Client: What surface of the target does this nanobody cover?

Consultant: It covers a patch of helices and loops on a GST N-terminal domain-containing protein from Rhodobacterales, where several phenylalanines lie near charged side chains. All the structures and binding effects we discuss are computed, not measured.

Client: Here is the target: MMILYHAPYSRSSTMVTLLHELDAIDAVTIQPVTIQRPGNADTKRDSRNPHPEGKVPFLTAGDDTVRERAAIVIYLCQCFPQAGLGRNFGDPDYGRFLSWLCYYQGVVEPVLVAKFTQMENDALKSSFGNFSEMSRNISEGLADKDYLLGQISAADILMASPFMFFPDFCPDDAKIKAWVRRLSERPSFAKTAQYDKELMSPHH

And the starting binder, numbered sequentially rather than by an antibody scheme: QLQLVESGGGLVQAGGSMRLSCAASGTIEYFLVGWHRQAPGKQRELVAKILGTSTSYDDSVKGRFTISRDNTKNTVYLQMNSLKVEDTAVYYCAAKDFFDYGREYWGQGTQVTVSS

In silico complex, binder last:
């Protein structure tokens, strides 16, 4: 039995979208939890959330656990290969698939945080690059393709997610904008948005 | 739950100045905060926004309005100079959490009336 621990309007929302794209929404139990958010006075940790730091997303599969969005993406794509959103060892673009997922987790996320917080120094730039370099890498990675690997994959879903949910950080690049728009029109994102809206609609 | 309260509105003569305040009930350091306005019979429009130290303005107010932030007071300001009758509107503060795709929070608004 697999359980995805999820909070509405959070980075775990992208995992709910991935489950829709994998046609696996009914095969994975989604357990809503509350999380501590920056800027809120709520300091109480939800005891239902088994994440060691009280964060989301978190996935349990029997005795196994998976944290970090890129790892969860890889894990779920292996569990539900029929949708063709993952790549496996031996596939011609397997290395590029893994690289984009790790690029998101290890480069895109830090670069966006640094941009948001206006942090800039030589160590950060040397280690992660900056927003301009990130934008160029994504644009060049797209080239003249509709998706990062040509056909849609989970790499697109993860890589584009911050630009769909926080449009102010979408690079001012025509290829990237078209790519983000193309992904945002997929029904999975609307289904996720509706689900999160329902979770936030308390009965008063 | 984050609450936003606008203040500082009122009546001002054209050419005058006014400063609006948006006080938050908690830290807003990591929020995208914007000032919006809605004139009678018109749609609500974004006037200025601030994210960290990065600011952006609608063309109609560039050079006249300045958005700023004081994180120690959890307050965002809109300094409005060289006010015009066309600036007459209800001004709203809105905040959105970047890190958690947070919900958008709105204040109730403050009226600014610019007389000729």
């Amino acid at each position: 039995m697999m359980i995805l621990y999820h909070a509405p309007y959070s980075r775990s929302s992208t995992m709910v979208t991935l489950l829709h794209e994998l046609d696996a929404i009914d095969a994975v139990t989604i357990q809503p939890v509350t999380i501590q958010r920056p800027g809120n006075a709520d300091t109480k940790r939800d005891s239902r959330n088994p994440h060691p730091e009280g964060k989301v997303p978190f996935l349990t599969a029997g005795d196994d656990t998976v944290r970090e969005r890129a790892a969860i993406v890889i894990y779920l794509c292996q569990c539900f290969p029929q949708a063709g959103l993952g790549r496996n060892f031996g596939d011609p673009d397997y290395g590029r698939f893994l690289s984009w997922l790790c690029y998101y987790q290890g480069v895109v996320e830090p670069v966006l945080v640094a941009k948001f917080t206006q942090m800039e120094n030589d160590a950060l730039k040397s280690s992660f690059g900056n927003f301009s370099e990130m934008s160029r890498n994504i644009s060049e990675g797209l080239a003249d393709k509709d998706y990062l690997l040509g056909q849609i994959s989970a790499a697109d879903i993860l890589m584009a997610s911050p630009f769909m949910f926080f449009p102010d950080f979408c690079p001012d690049d025509a290829k990237i904008k078209a790519w983000v728009r193309r992904l945002s029109e997929r029904p999975s994102f609307a289904k996720t948005a509706q689900y999160d809206k329902e979770l936030m609609s308390p009965h008063h | 739950q984050l609450q936003l309260v606008e203040s500082g509105g009122g009546l001002v003569q054209a050419g005058g100045s006014m400063r609006l305040s948006c006080a938050a009930s908690g830290t807003i350091e990591y929020f995208l905060v914007g000032w919006h306005r809605q004139a009678p019979g018109k749609q609500r429009e974004l006037v200025a926004k601030i994210l960290g130290t990065s600011t952006s303005y609608d063309d109609s107010v560039k050079g006249r309005f300045t958005i700023s932030r004081d994180n120690t007071k959890n307050t965002v300001y809109l300094q409005m100079n060289s006010l015009k009758v066309e600036d007459t509107a209800v001004y709203y503060c809105a905040a959105k959490d970047f890190f958690d795709y947070g919900r958008e929070y709105w204040g109730q608004g403050t009226q600014v009336t610019v007389s000729s």

Each step is compared with the best design so far, the reference. Do Y to W at position 30 and L to N at position 32 weaken or strengthen association?

Consultant: They are predicted to weaken it. In the reference, these CDR1 residues rest against the target, Y30 on F116 and T117, and L32 on F166. The variant has no reliable pose, and neither change can be blamed alone.

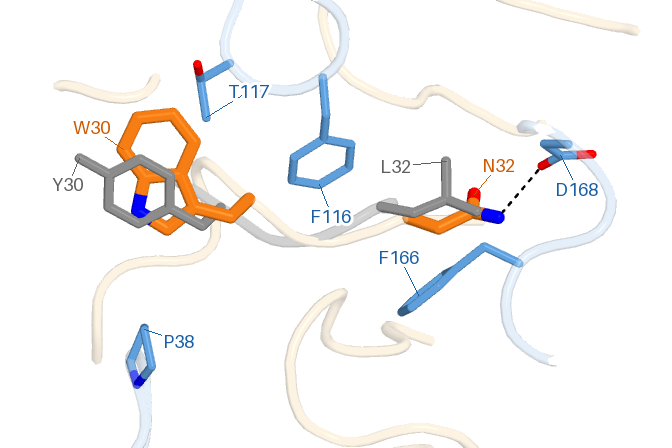
Y to W at position 30 and L to N at position 32, with old side chains gray, new ones orange, and target residues, including F116, T117 and F166, blue. Throughout, dashed lines are the polar contacts of just the one model drawn; the text counts only contacts that most of the models share.

Client: Is binding preserved, improved or reduced following F to E at position 98?

Consultant: Greatly reduced, the prediction says. This CDR3 ring nestles among the target's F116, F166 and F169. The glutamate variant cannot be placed confidently, but a charge probably suits that oily cluster poorly.

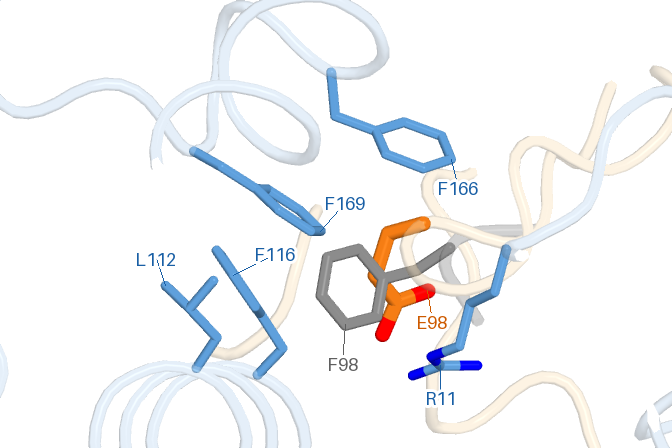
F to E at position 98, beside target F116, F166 and F169.

Client: How would G to K at position 102 and R to Q at position 103 alter engagement?

Consultant: They sharply weaken predicted engagement. In the reference's CDR3, G102 grazes target Y9 and R103 lies against target M200. The variant's placement is uncertain, so contacts offer no explanation.

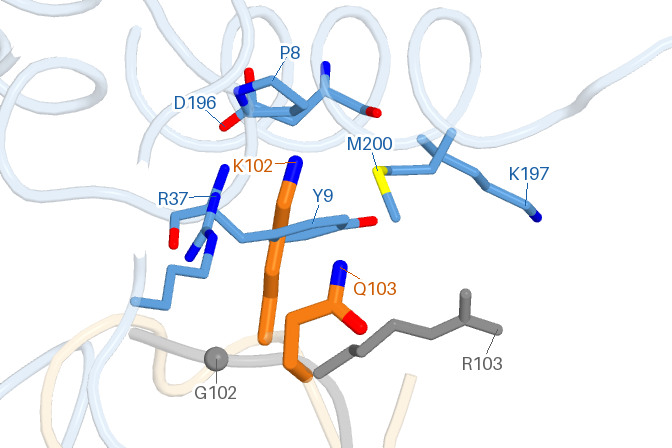
G to K at position 102 and R to Q at position 103, overlaid on the earlier pose near target Y9, R37 and M200.

Client: True or false: with G to R at position 52 and R to L at position 103, the binder holds less tightly than the reference.

Consultant: False; it is predicted to bind far more tightly, and becomes the reference. In CDR2, glycine only brushes target Q118, whereas arginine lies against it and hydrogen bonds to the target's T117 backbone. Leucine keeps target M200 and adds Y9, and the binder's F98 backbone gains a hydrogen bond to target R11. Either change, or both, could be responsible.

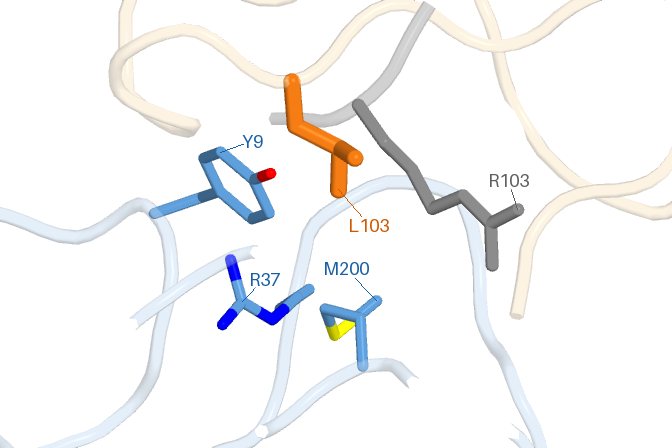
R to L at position 103, beside target Y9, R37 and M200.

Client: Do K to A at position 49 and L to W at position 103 weaken or strengthen association?

Consultant: They greatly weaken modelled association, leaving no trustworthy pose. Alanine cannot keep CDR2's salt bridge to target D168, and tryptophan may be too bulky between target Y9 and M200.

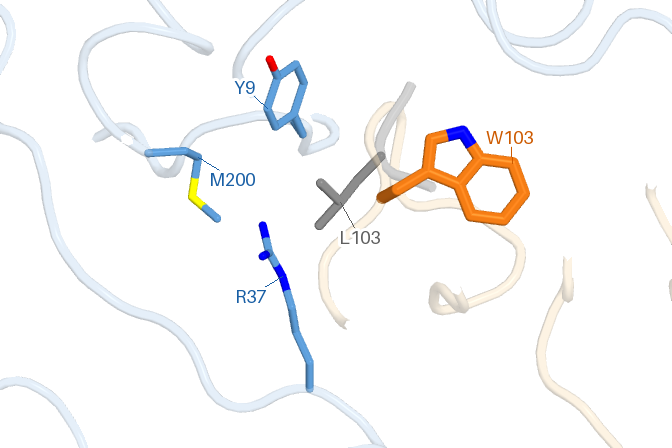
L to W at position 103, beside target Y9, R37 and M200.

Client: Is binding preserved, improved or reduced following K to R at position 49 and R to Y at position 52?

Consultant: Predicted binding is much reduced. The salt bridge to target D168 survives, but tyrosine merely leans on target T117, without the hydrogen bond or the Q118 contact. Binder L51 and F98 also lose contacts. The two changes' effects cannot be separated.

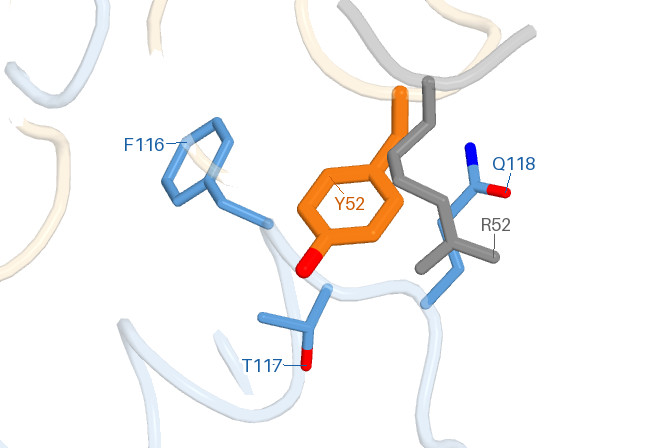
R to Y at position 52, beside target F116, T117 and Q118.

Client: How would R to E at position 52 alter engagement?

Consultant: It weakens computed engagement. Glutamate still touches target T117 and Q118 but loses the backbone hydrogen bond, which suggests that this site favors a long hydrogen bond donor.

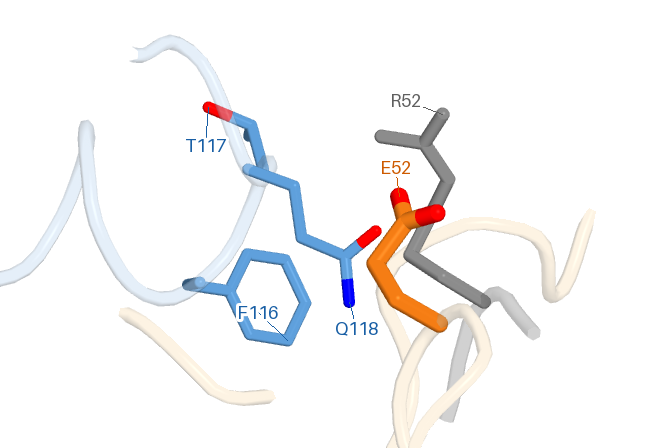
R to E at position 52, beside target F116, T117 and Q118.

Client: True or false: G to F at position 102 loosens binding.

Consultant: True, in the prediction. Glycine skims target Y9 and F165. The new ring settles on Y9, but neighboring binder Y101 loses its backbone hydrogen bond with that residue. Glycine may permit a loop shape that larger residues disturb.

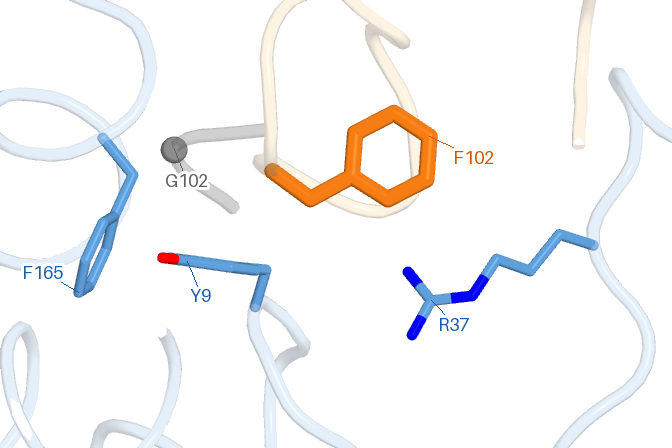
G to F at position 102, beside target Y9, R37 and F165.

Client: Does Y to L at position 101 weaken or strengthen association?

Consultant: It is expected to weaken it. Leucine retains this CDR3 residue's contacts with target S10, R11 and F165, but gives up packing on Y9 and S161 and hydrogen bonds to Y9 and R69. The site seems to suit tyrosine's reach and polar tip.

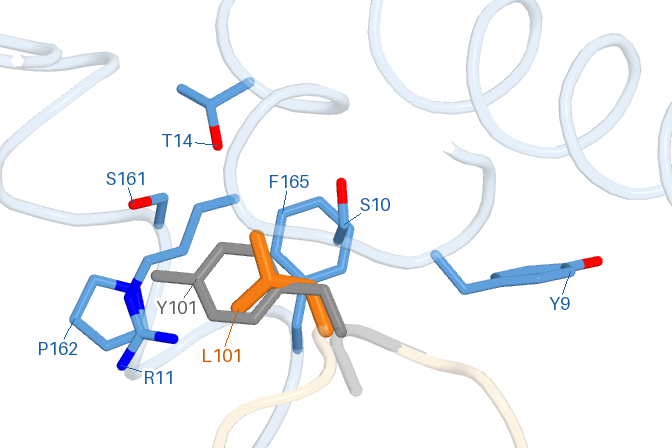
Y to L at position 101, among target Y9, S10, R11, S161 and F165.

Client: Is binding preserved, improved or reduced following L to V at position 51?

Consultant: Reduced, as modelled. This CDR2 leucine spans target F116 and F169, while valine, probably too short, reaches only F116.

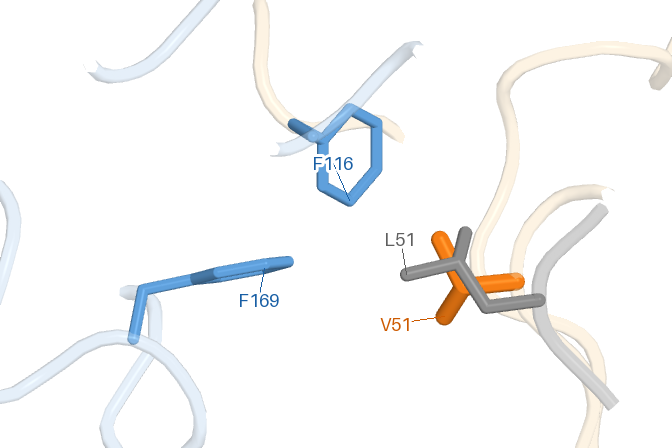
L to V at position 51, beside target F116 and F169.

Client: How would L to N at position 32 and T to S at position 53 alter engagement?

Consultant: They weaken predicted engagement severely. Asparagine abandons leucine's packing on target F166 and scarcely reaches D168. In CDR2, serine turns a faint contact with target Q118 into a hydrogen bond. Lost hydrophobic packing is a plausible cause, though neither step containing this asparagine isolates it.

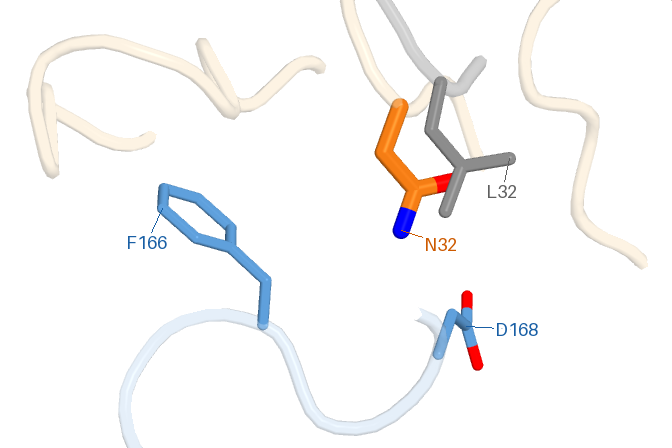
L to N at position 32, beside target F166 and D168.

Client: True or false: Y to S at position 30 loosens binding.

Consultant: False; predicted binding is roughly equal, so the reference stays. Serine keeps target F116 and drops T117, while binder R52 gains a hydrogen bond to the target's F116 backbone. The tyrosine ring appears dispensable.

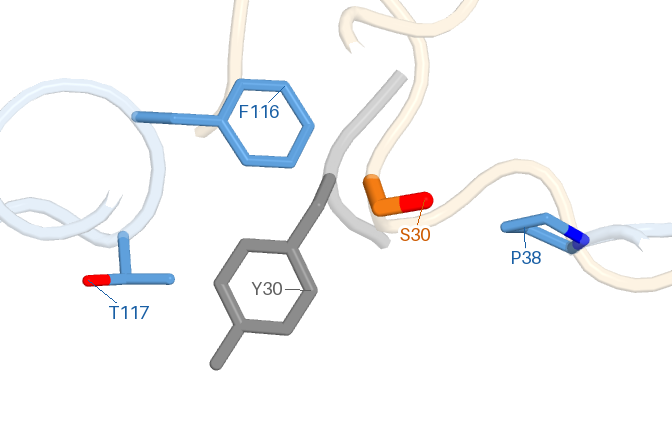
Y to S at position 30, beside target P38, F116 and T117.

Client: Does D to W at position 97 weaken or strengthen association?

Consultant: It strengthens predicted association, and this variant becomes the reference. Both side chains sit in CDR3 against target P38, but a broad ring probably suits proline better than a carboxylate does. Binder F98 adds target P162, and binder F99 adds target E109 and F116. The F98 hydrogen bond to target R11 disappears, so it seems inessential.

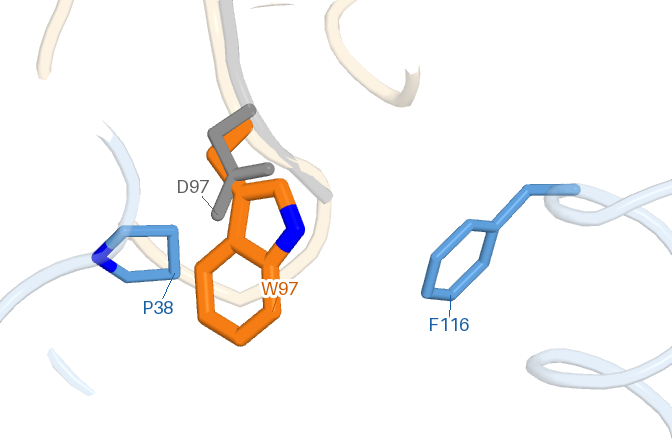
D to W at position 97, beside target P38 and F116.

Client: Is binding preserved, improved or reduced following F to L at position 99 and E to Q at position 104?

Consultant: Reduced, by prediction. In CDR3, phenylalanine touches target R11, E109, V113 and F116, while leucine keeps only R11. Position 104 makes no lasting contact either way, so the lost ring is the likelier cause, though unproven.

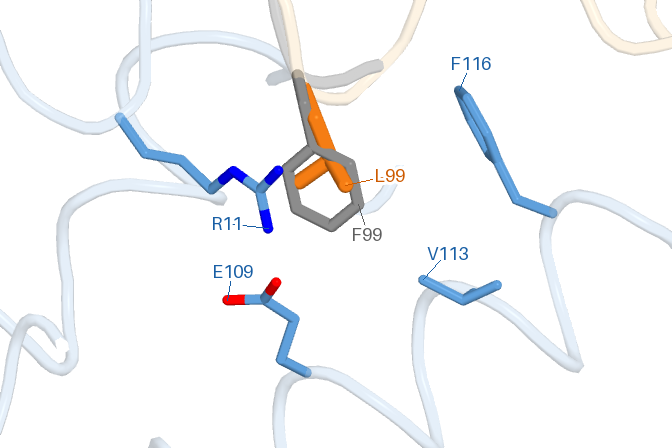
F to L at position 99, beside target R11, E109, V113 and F116.

Client: How would D to Y at position 100 alter engagement?

Consultant: It greatly weakens modelled engagement. This CDR3 aspartate forms a salt bridge with target R37. Tyrosine lies against R37 and P38 and hydrogen bonds to the R37 backbone, but these contacts apparently cannot replace the charge pair. Binder F99 and Y101 also lose some packing.

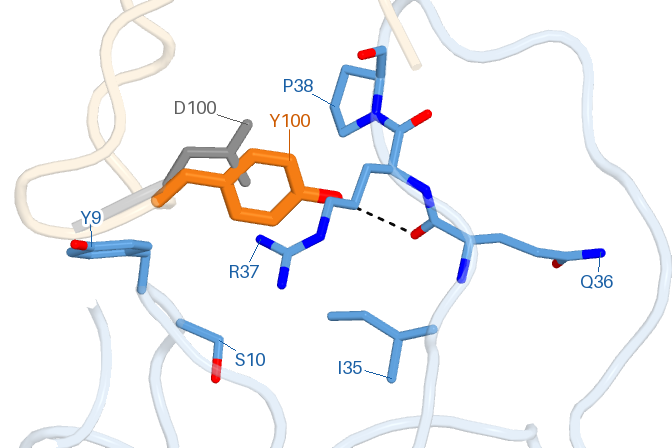
D to Y at position 100, beside target R37 and P38.

Client: True or false: R to G at position 52 with L to Y at position 103 loosens binding.

Consultant: True; predicted binding is far weaker. Glycine forfeits the hydrogen bond to target T117 and hardly meets Q118. Tyrosine keeps target Y9 and M200 but loses R37, which leucine touches in this reference. Both losses may contribute.

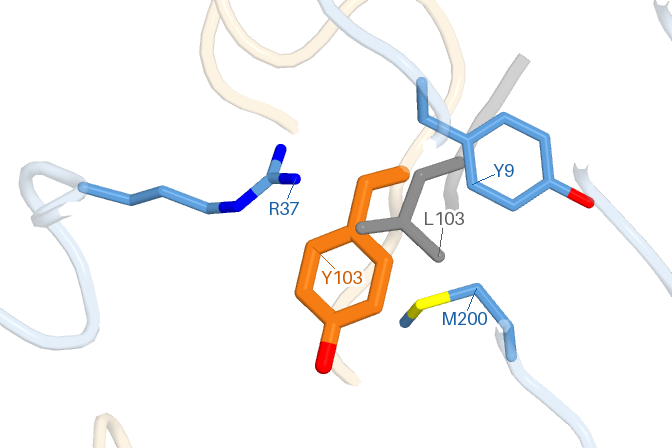
L to Y at position 103, beside target Y9, R37 and M200.

Client: Does L to I at position 103 weaken or strengthen association?

Consultant: It is predicted to weaken it greatly. Of target Y9, R37 and M200, isoleucine retains only Y9. The two side chains are equal in size and similarly oily, so where they branch probably matters.

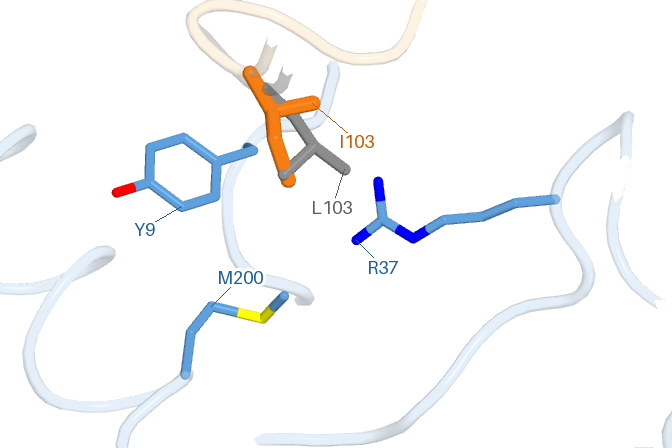
L to I at position 103, beside target Y9, R37 and M200.

Client: Is binding preserved, improved or reduced following T to Y at position 27 and K to F at position 96?

Consultant: Much reduced, as computed. Position 27 in CDR1 still just brushes target G39, and position 96 in CDR3 still meets target F166, so these contacts explain little. Binder Y30 and Y101 lose some contacts, hinting at a wider shift.

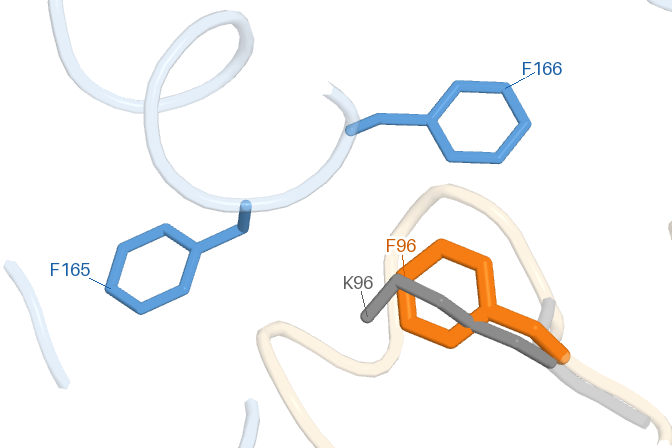
K to F at position 96, beside target F165 and F166.

Client: Which design comes out best overall?

Consultant: The one carrying G to R at position 52, D to W at position 97 and R to L at position 103. Its interface is modelled with confidence, and its predicted binding is far better than the starting design's. Its sequence is: QLQLVESGGGLVQAGGSMRLSCAASGTIEYFLVGWHRQAPGKQRELVAKILRTSTSYDDSVKGRFTISRDNTKNTVYLQMNSLKVEDTAVYYCAAKWFFDYGLEYWGQGTQVTVSS

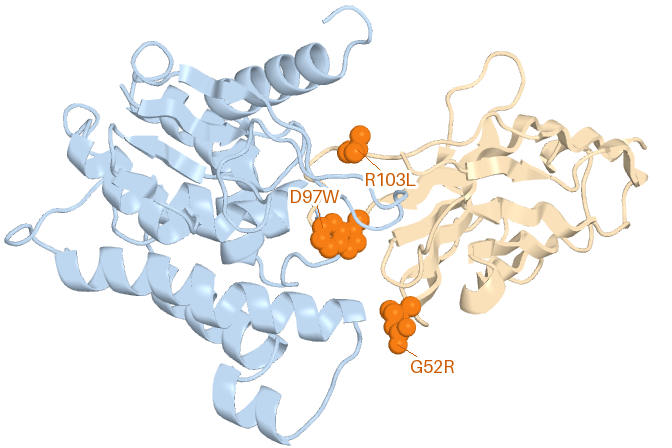
The whole final complex, with the target pale blue, the binder pale orange, and side chains that differ from the start as orange spheres.

Client: So what does this target want from a binder?

Consultant: The predictions favor an aromatic CDR3, with W97 on the target's P38, F98 in its phenylalanine cluster, Y101 between its R11 and F165, and probably F99 against its V113 and F116. They favor leucine at binder positions 51 and 103, and probably 32, along with glycine at 102. Among polar contacts, they favor binder D100 paired with target R37, binder R52 bonded to the target's T117 backbone and, less certainly, binder K49 paired with target D168. Binder position 30 tolerates serine.

They argue against putting an acid into the phenylalanine cluster, shortening the side chains at binder positions 51 and 101, or trading a salt bridge for a ring. Even conservative changes deserve caution, since shape appears to count here as well as hydrophobicity.